Designing a nanobody against a RelE family toxin

A glutamate stood out at this site, an acidic residue on a helix, followed directly by a hydrophobic valine and phenylalanine. It belonged to the target, the RelE family toxin component of a toxin-antitoxin system from Parasutterella, possibly represented here by a single domain. All structures and binding outcomes described here came from a prediction model, and none was measured.

Target sequence: MPRYEIYFFSEDVRLGIEAMPLKIRARLKYLLDKMEVFGSDLGEPHTKTLTGYPGLFEVRAKAAGGNGRVFYCTKVGREIWLLHSIIKKTQKTPKGDLEIAYNRLKELKSGN

Starting nanobody (VHH) sequence: QVQLVESGGGLVQAGGSLRLSCAASGYTSDISKYGWFRQAPGKEREGVAAMILSTGTLLYADSVKGRFTISRDKGKNTVYLQMDSLKPEDTATYYCAARLRGDKRSGFTHWGQGTQVTVSS

In silico complex, binder last:
Amino acid sequence: MPRYEIYFFSEDVRLGIEAMPLKIRARLKYLLDKMEVFGSDLGEPHTKTLTGYPGLFEVRAKAAGGNGRVFYCTKVGREIWLLHSIIKKTQKTPKGDLEIAYNRLKELKSGN
Amino acid sequence: QVQLVESGGGLVQAGGSLRLSCAASGYTSDISKYGWFRQAPGKEREGVAAMILSTGTLLYADSVKGRFTISRDKGKNTVYLQMDSLKPEDTATYYCAARLRGDKRSGFTHWGQGTQVTVSS
Repeated sequence: MPRYEIYFFSEDVRLGIEAMPLKIRARLKYLLDKMEVFGSDLGEPHTKTLTGYPGLFEVRAKAAGGNGRVFYCTKVGREIWLLHSIIKKTQKTPKGDLEIAYNRLKELKSGN
Repeated sequence: QVQLVESGGGLVQAGGSLRLSCAASGYTSDISKYGWFRQAPGKEREGVAAMILSTGTLLYADSVKGRFTISRDKGKNTVYLQMDSLKPEDTATYYCAARLRGDKRSGFTHWGQGTQVTVSS
């Protein structure tokens, strides 16, 4: 059985993650490393599905300086595609960011 | 080019211990992560433990925490899995895996052939 592999939808996703505050980025790296070993569903509080957006997930990197979120989906069950990232300032994820991530999910699944 | 060879598997009674070895050869300086995985008959392959070389971070599956220890002998390019307090449910083929720095594919891309661990009651 193949291993879980992590992909960036585009360069802007990689750069957005690299621009996160250091402690948030370190926490996110740790969670992504866990996904590569144990699979895309680490369970709450680390990963969560998003109501109203079938197939869209988020991974949550809470640390000093804020709450980093990376939206992702799976493809062929083992490819983990990172679609969009934010630093969350409120409890509710902005609808605009959810729409960006979901449009990228649809684009990824329709073209491949 | 990296090659991985596991050894140290065998038959052991429940409560016993085994130490698996994974000898790495070739361009081993390119290795960025090591992982141990296992697969029991009729089950999907699952991650057991991993080592992230850049930070020294160690990862363990919940089912093996406190019983298994991943370690590395840098001078011998060898990674170990010390398995203590073994249970029948630990019976599986164990695989060593590596990720290479700079590999465009993510995840563990290089695999050994596996070594059998059988834990009898």

Residues were numbered sequentially along each chain, without an antibody numbering scheme. The glutamate was target E36, in a helical stretch that also presented K29, Y30, D33, K34, V37 and F38. Nearby lay a strand carrying E5, I6 and F8, and a loop running from M1 to Y4.

In the starting binder, K33 of CDR1 faced the target's acidic D33 and E36. CDR2 and the framework covered the helix, while CDR3 reached E36, V37 and the strand. Each trial edited the parent sequence, meaning the best design up to that point, and was compared with it. Edits always refer to the binder.

Trial 1 made R105Y+G107L in CDR3, and predicted binding was much weaker. Binder R105 had made no lasting contact, while G107 had hydrogen bonded through its backbone to target E36. The variant could not be placed on the target reliably. A leucine may have been too bulky where glycine let the backbone approach the helix, but the edits were not separated.

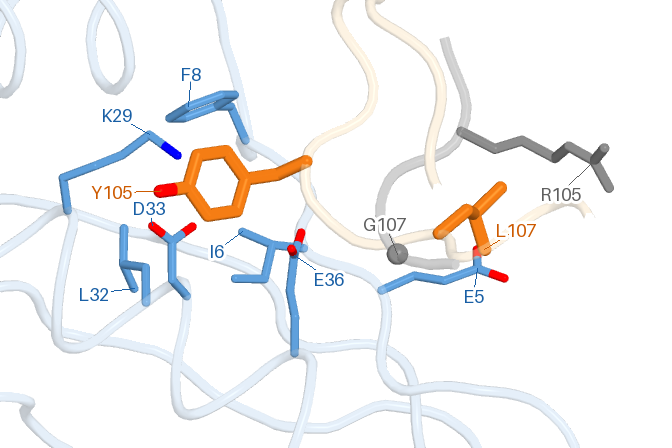
R105Y+G107L laid onto the parent's pose near target I6, D33 and E36, with old side chains in gray, new ones in orange and target residues in blue. These views use one predicted model apiece and draw its polar contacts as dashes; the text counts only contacts that most of the models share.

Trial 2, S106R+G107Y, also gave a far poorer predicted binder. Binder S106 had rested against target E5 and I6 and hydrogen bonded to the I6 backbone, next to the G107 bond with E36. No dependable binding mode remained. Large side chains in place of these small ones plausibly crowded the space between strand and helix.

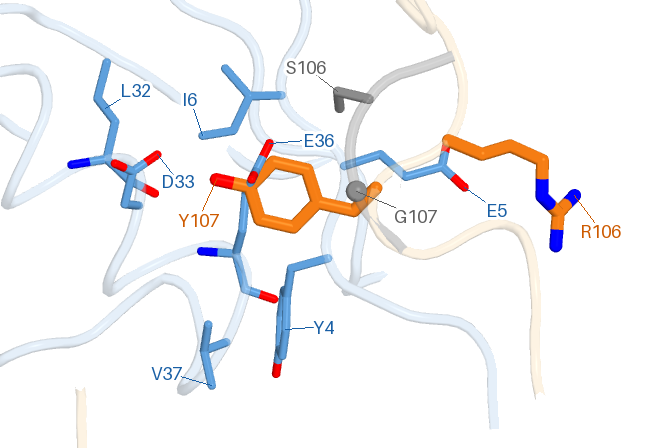
S106R+G107Y laid onto the parent's pose near target E5, I6 and E36.

In trial 3, K33N in CDR1 was predicted to destabilize the complex severely. The lysine had formed salt bridges with target D33 and E36, despite sitting near the like charge of target K29. With asparagine, the binder's position became uncertain. A shorter, neutral side chain presumably could not replace the lysine's reach and charge.

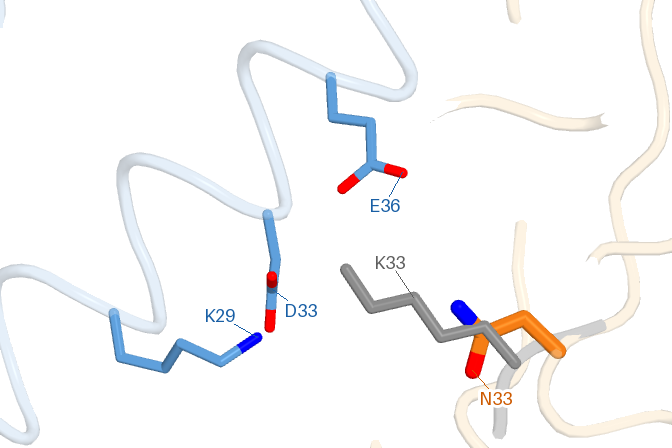
K33N beside target K29, D33 and E36.

Trial 4 tested F108R in CDR3, and predicted binding fell sharply. The phenylalanine had lain against target V37, and the arginine variant had no well-defined placement. A hydrophobic surface like valine's is a poor partner for a charged group, which is costly to remove from water.

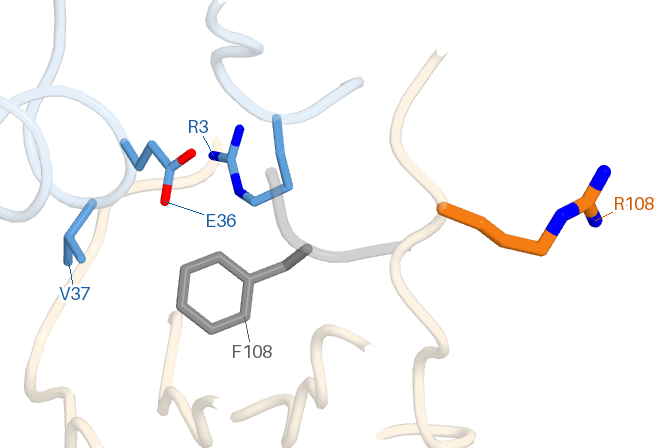
F108R laid onto the parent's pose near target R3, E36 and V37.

The K33R+S106T variant of trial 5 was a much poorer predicted binder. Both edits were conservative, yet neither the salt bridges of binder K33 to target D33 and E36 nor the strand contacts of S106 had a reliable counterpart. Arginine keeps the charge with a broader tip, and threonine keeps the hydroxyl but adds a branch. Either change of shape could have been responsible.

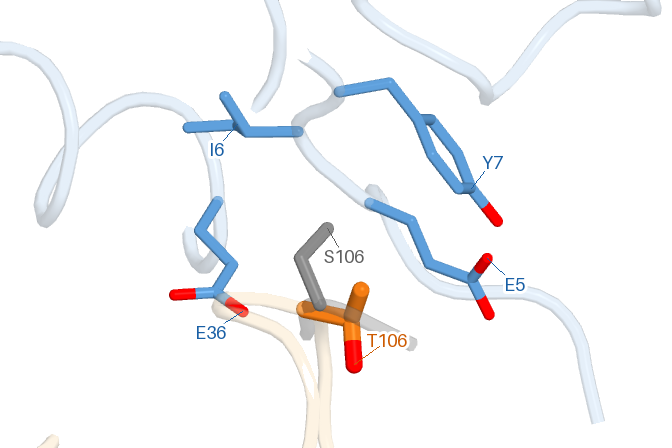
S106T beside target E5, I6 and E36.

Trial 6 combined R105Y+S106Q, which was predicted to stabilize the complex. Where binder R105 had lacked a steady partner, Y105 nestled against target I6, L32 and E36 and made a backbone-to-backbone hydrogen bond with I6. Q106 gave up the serine's contacts with E5 and I6 and formed a backbone hydrogen bond to target R3.

Elsewhere, binder R99 gained a salt bridge with target E36, binder R45 reached target M1, and binder K33 pressed against target D33 as L59 left it. The aromatic ring probably suited the hydrophobic patch between strand and helix, though the gain belonged to the pair. Both edits entered the parent sequence. Since R105Y was acceptable here, G107L became the likelier culprit in trial 1.

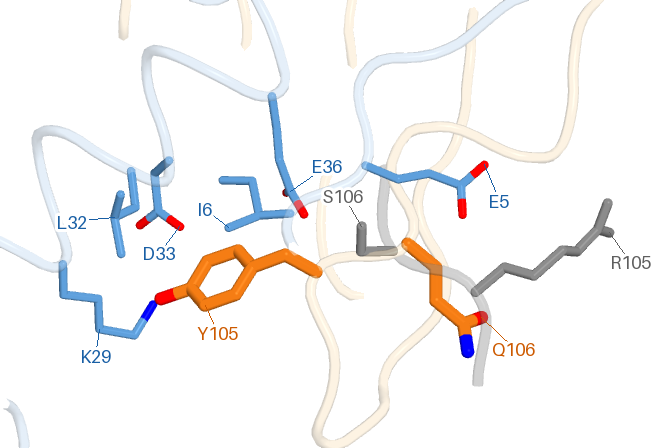
R105Y+S106Q near target I6, L32 and E36, with the old binder laid onto the new pose.

With Y105F+F108W in trial 7, predicted binding was far weaker. Binder Y105 had occupied the patch around target I6 and L32, and F108 had covered E36 and V37. The variant found no convincing placement. Keeping both positions aromatic was not enough, and the missing hydroxyl, the larger tryptophan ring or both may have mattered.

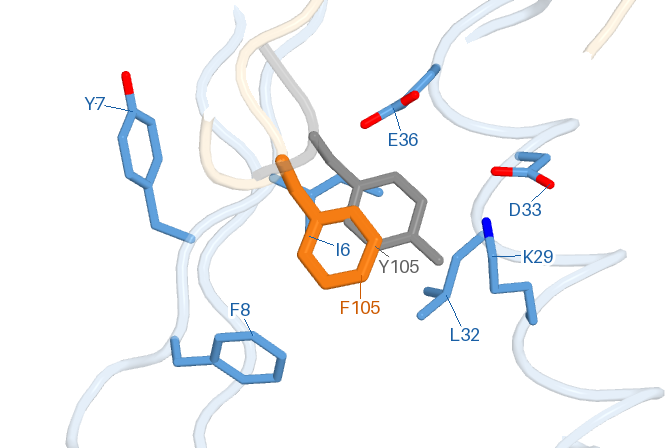
Y105F beside target I6, L32 and E36.

Trial 8, R99K in CDR3, was predicted to destabilize the complex greatly. The arginine had formed a salt bridge with target E36, and although lysine kept the charge, the model could no longer settle the binder in place. This suggested that positive charge alone did not satisfy the position, and that the geometry of its hydrogen bonding group mattered.

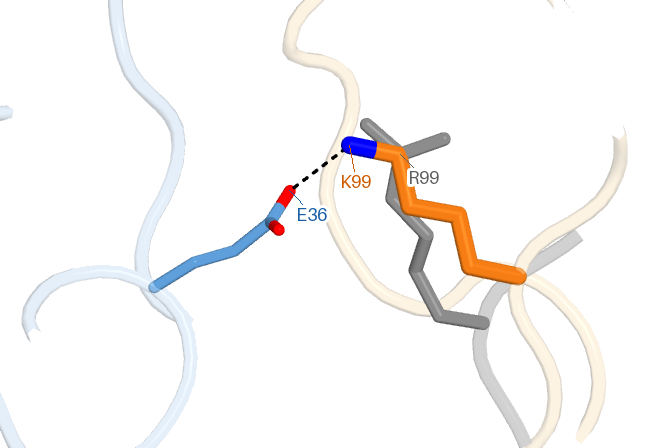
R99K beside target E36.

In trial 9, T57M in CDR2 yielded a poorer predicted binder. Methionine touched target Y30 just as threonine had. Binder L59 regained contact with target D33, while binder K33 lost its close packing there. The longer side chain found no additional partner and may have shifted its neighbors unfavorably.

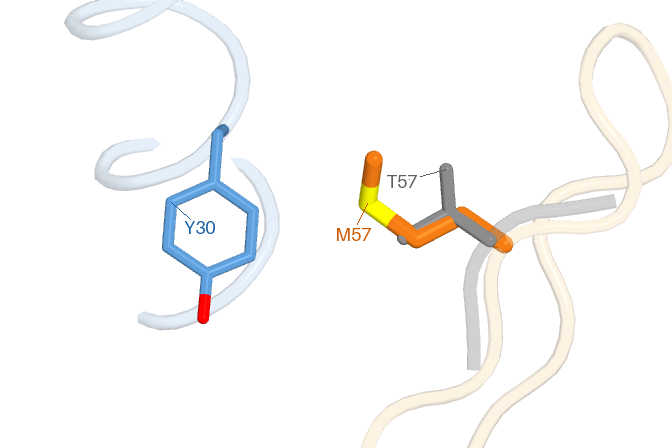
T57M beside target Y30.

Trial 10 introduced Y105Q+G107R, and predicted binding became much weaker. The edits removed the binder's ring from target I6 and L32 and put a long side chain where G107 had bonded to E36. The resulting arrangement was too uncertain to read. An arginine near a glutamate might look attractive, but it can help only if there is room for it.

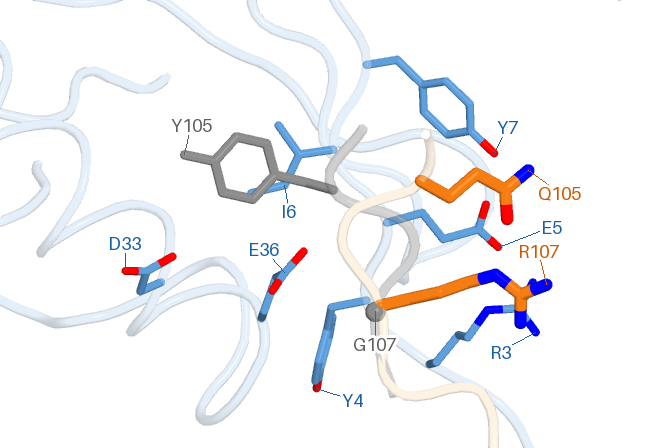
Y105Q+G107R laid onto the parent's pose near target I6, D33 and E36.

For trial 11, S29D+S54D in CDR1 and CDR2, predicted binding was stronger. Neither binder position touched the target consistently before or after, so direct contacts did not explain the gain. Added negative charge may have complemented nearby basic residues, such as target K29, at a distance. Both aspartates were carried forward.

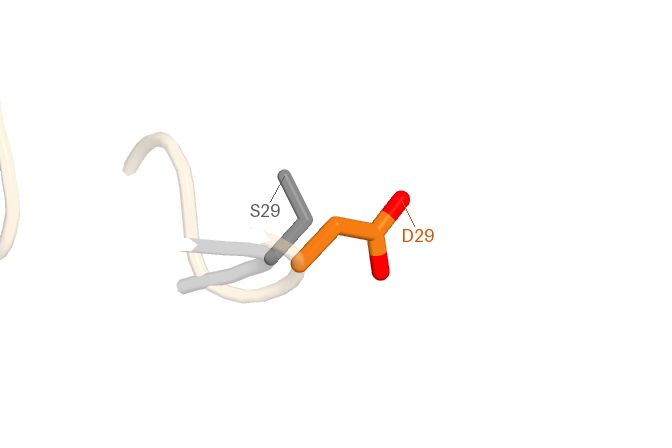
S29D, with no target residue close enough to be drawn.

Trial 12 tried T57F, which was predicted to destabilize the complex. Phenylalanine kept the threonine's contact with target Y30, and binder D54 gained a salt bridge with target K29, yet the design still ranked below its parent. Together with T57M, this suggested that the spot beside Y30 suited a small polar residue better than a large hydrophobic one.

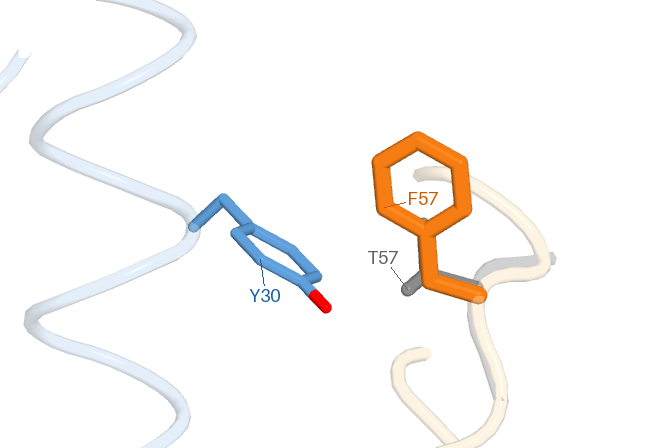
T57F beside target Y30.

Trial 13 restored the starting residues with Y105R+Q106S, and predicted binding was weaker. Binder R105 formed a salt bridge with target E5 but sat near the like charge of R3, and the tyrosine's contacts with I6, L32 and E36 were gone. S106 kept the backbone bond to R3 and recovered its contacts with E5 and I6. Binder K33 also came close to target K29. The new salt bridge apparently did not make up for the lost packing and added repulsion.

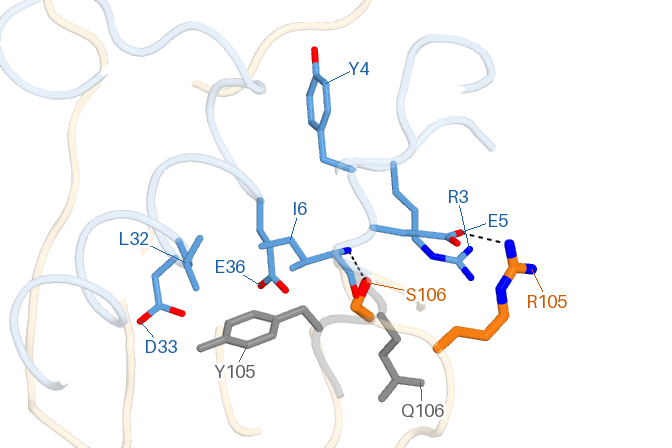
Y105R+Q106S beside target R3, E5, I6 and E36.

The L59A edit of trial 14, in CDR2, produced a far poorer predicted binder. The leucine had spanned target Y30, K34 and F38, and without it the binder had no trustworthy position. Alanine was probably too short to cover this surface of aromatic rings and the lysine's hydrocarbon stem.

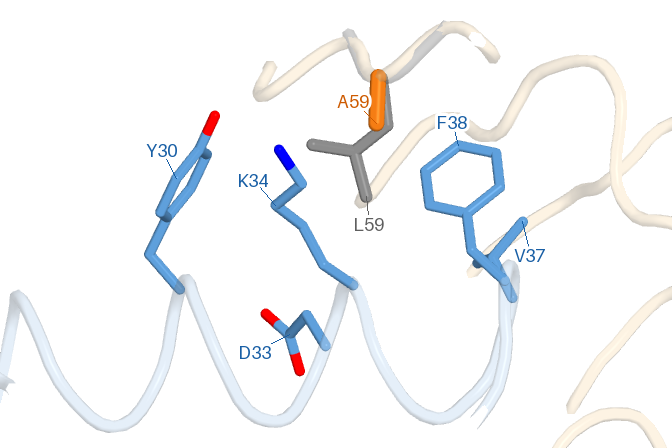
L59A laid onto the parent's pose near target Y30, K34 and F38.

Trial 15, Y105R+T109P, was predicted to destabilize the complex strongly. Binder R105 lost the tyrosine's contacts and approached the positive target R3, this time without a salt bridge to E5. P109 lost the threonine's contact with R3. Although binder Q106 now touched target E5, both R99 and F108 let go of E36. Proline may have distorted CDR3, but its share could not be separated from that of the arginine.

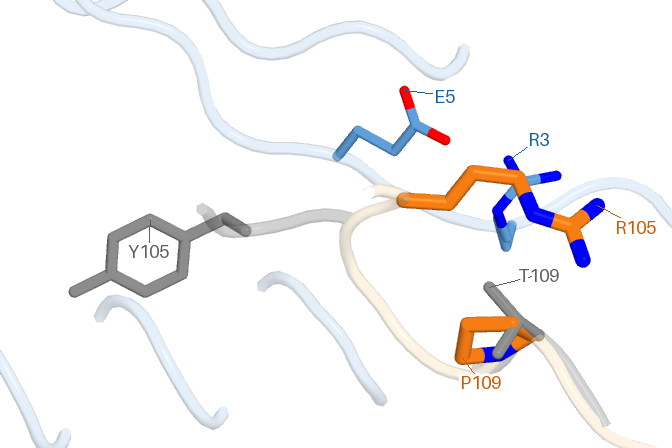
Y105R+T109P near target R3 and E5, with the old binder laid onto the new pose.

In trial 16, Y105H+G107L made predicted binding far weaker. The tyrosine's grip on target I6 and L32 and the glycine's bond to E36 gave way to an unresolved arrangement. Histidine offered a smaller, more polar ring, while leucine again added bulk at 107. Each glycine replacement so far had fared badly, though always alongside another edit.

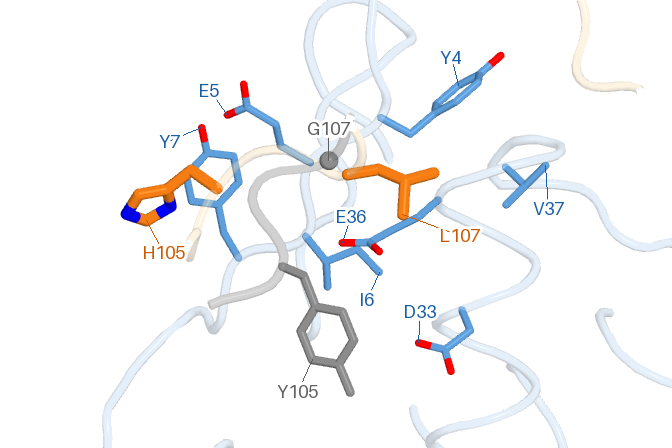
Y105H+G107L laid onto the parent's pose near target I6, E36 and V37.

Trial 17 paired K33G+R99E and gave a much poorer predicted binder. Binder K33 had formed salt bridges with target D33 and E36, and binder R99 with E36. No credible binding mode emerged once both were replaced. The edits stripped positive charge from an acidic patch and added a carboxylate that would be expected to repel it.

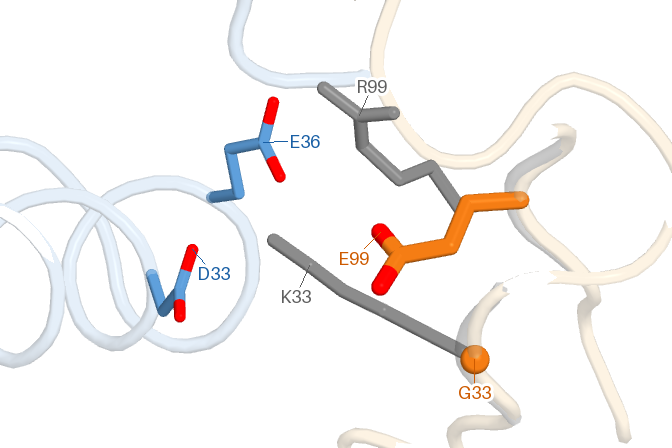
K33G+R99E laid onto the parent's pose near target D33 and E36.

With R99Q in trial 18, predicted binding was much stronger. Glutamine replaced the salt bridge to target E36 with a hydrogen bond. Binder D54 gained a salt bridge with target K29, while binder Y105 lost contact with target L32. With binder K33 already pairing with E36, a neutral amide may have served without crowding positive charges together. Like arginine, and unlike lysine or glutamate, glutamine has a flat end group that donates hydrogen bonds, which could account for the pattern at this position. The edit was kept.

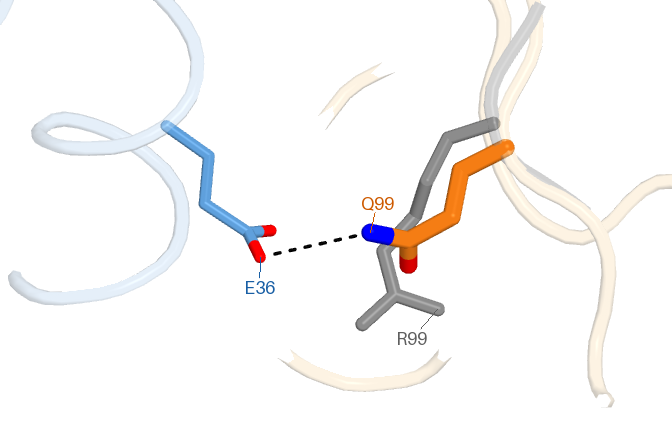
R99Q beside target E36.

The best design overall was that of trial 18, carrying S29D+S54D+R99Q+R105Y+S106Q. It was a far better predicted binder than the starting nanobody, and its interface was modelled with confidence.

Final sequence: QVQLVESGGGLVQAGGSLRLSCAASGYTDDISKYGWFRQAPGKEREGVAAMILDTGTLLYADSVKGRFTISRDKGKNTVYLQMDSLKPEDTATYYCAAQLRGDKYQGFTHWGQGTQVTVSS

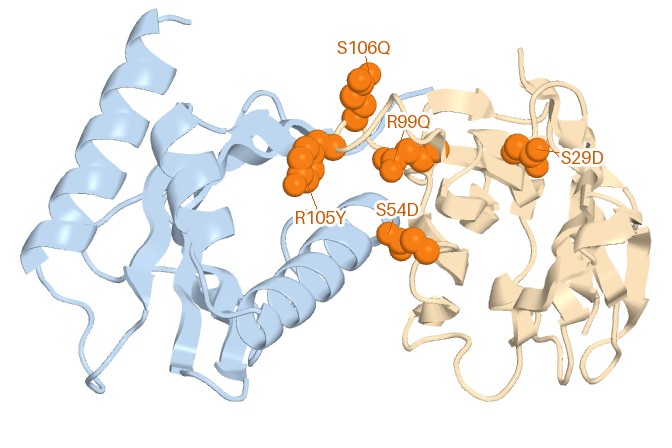
The whole final complex, with the target in pale blue, the binder in pale orange and the side chains that differ from the start as orange spheres.

At the target's acidic D33 and E36, the predictions favored a lysine at binder position 33 and a neutral glutamine at 99. On the hydrophobic part of the helix, they favored phenylalanine at 108 against V37, leucine at 59 across Y30, K34 and F38, and a small threonine at 57 beside Y30. Aspartates at binder 29 and 54 helped as a pair, with D54 ultimately reaching target K29.

Along the target's strand and loop, the predictions favored tyrosine at binder 105, which finally lay against I6 and F8, together with glutamine at 106 near R3. Glycine at 107 allowed backbone bonds to target Y4 and E36, and threonine at 109 touched R3. The changes to avoid were shortening binder K33 or L59, lysine at 99, arginine at 108 and large hydrophobic residues at 57. On the evidence of paired edits only, the predictions also disfavored bulk at 107, glutamate at 99, proline at 109 and loss of the tyrosine at 105.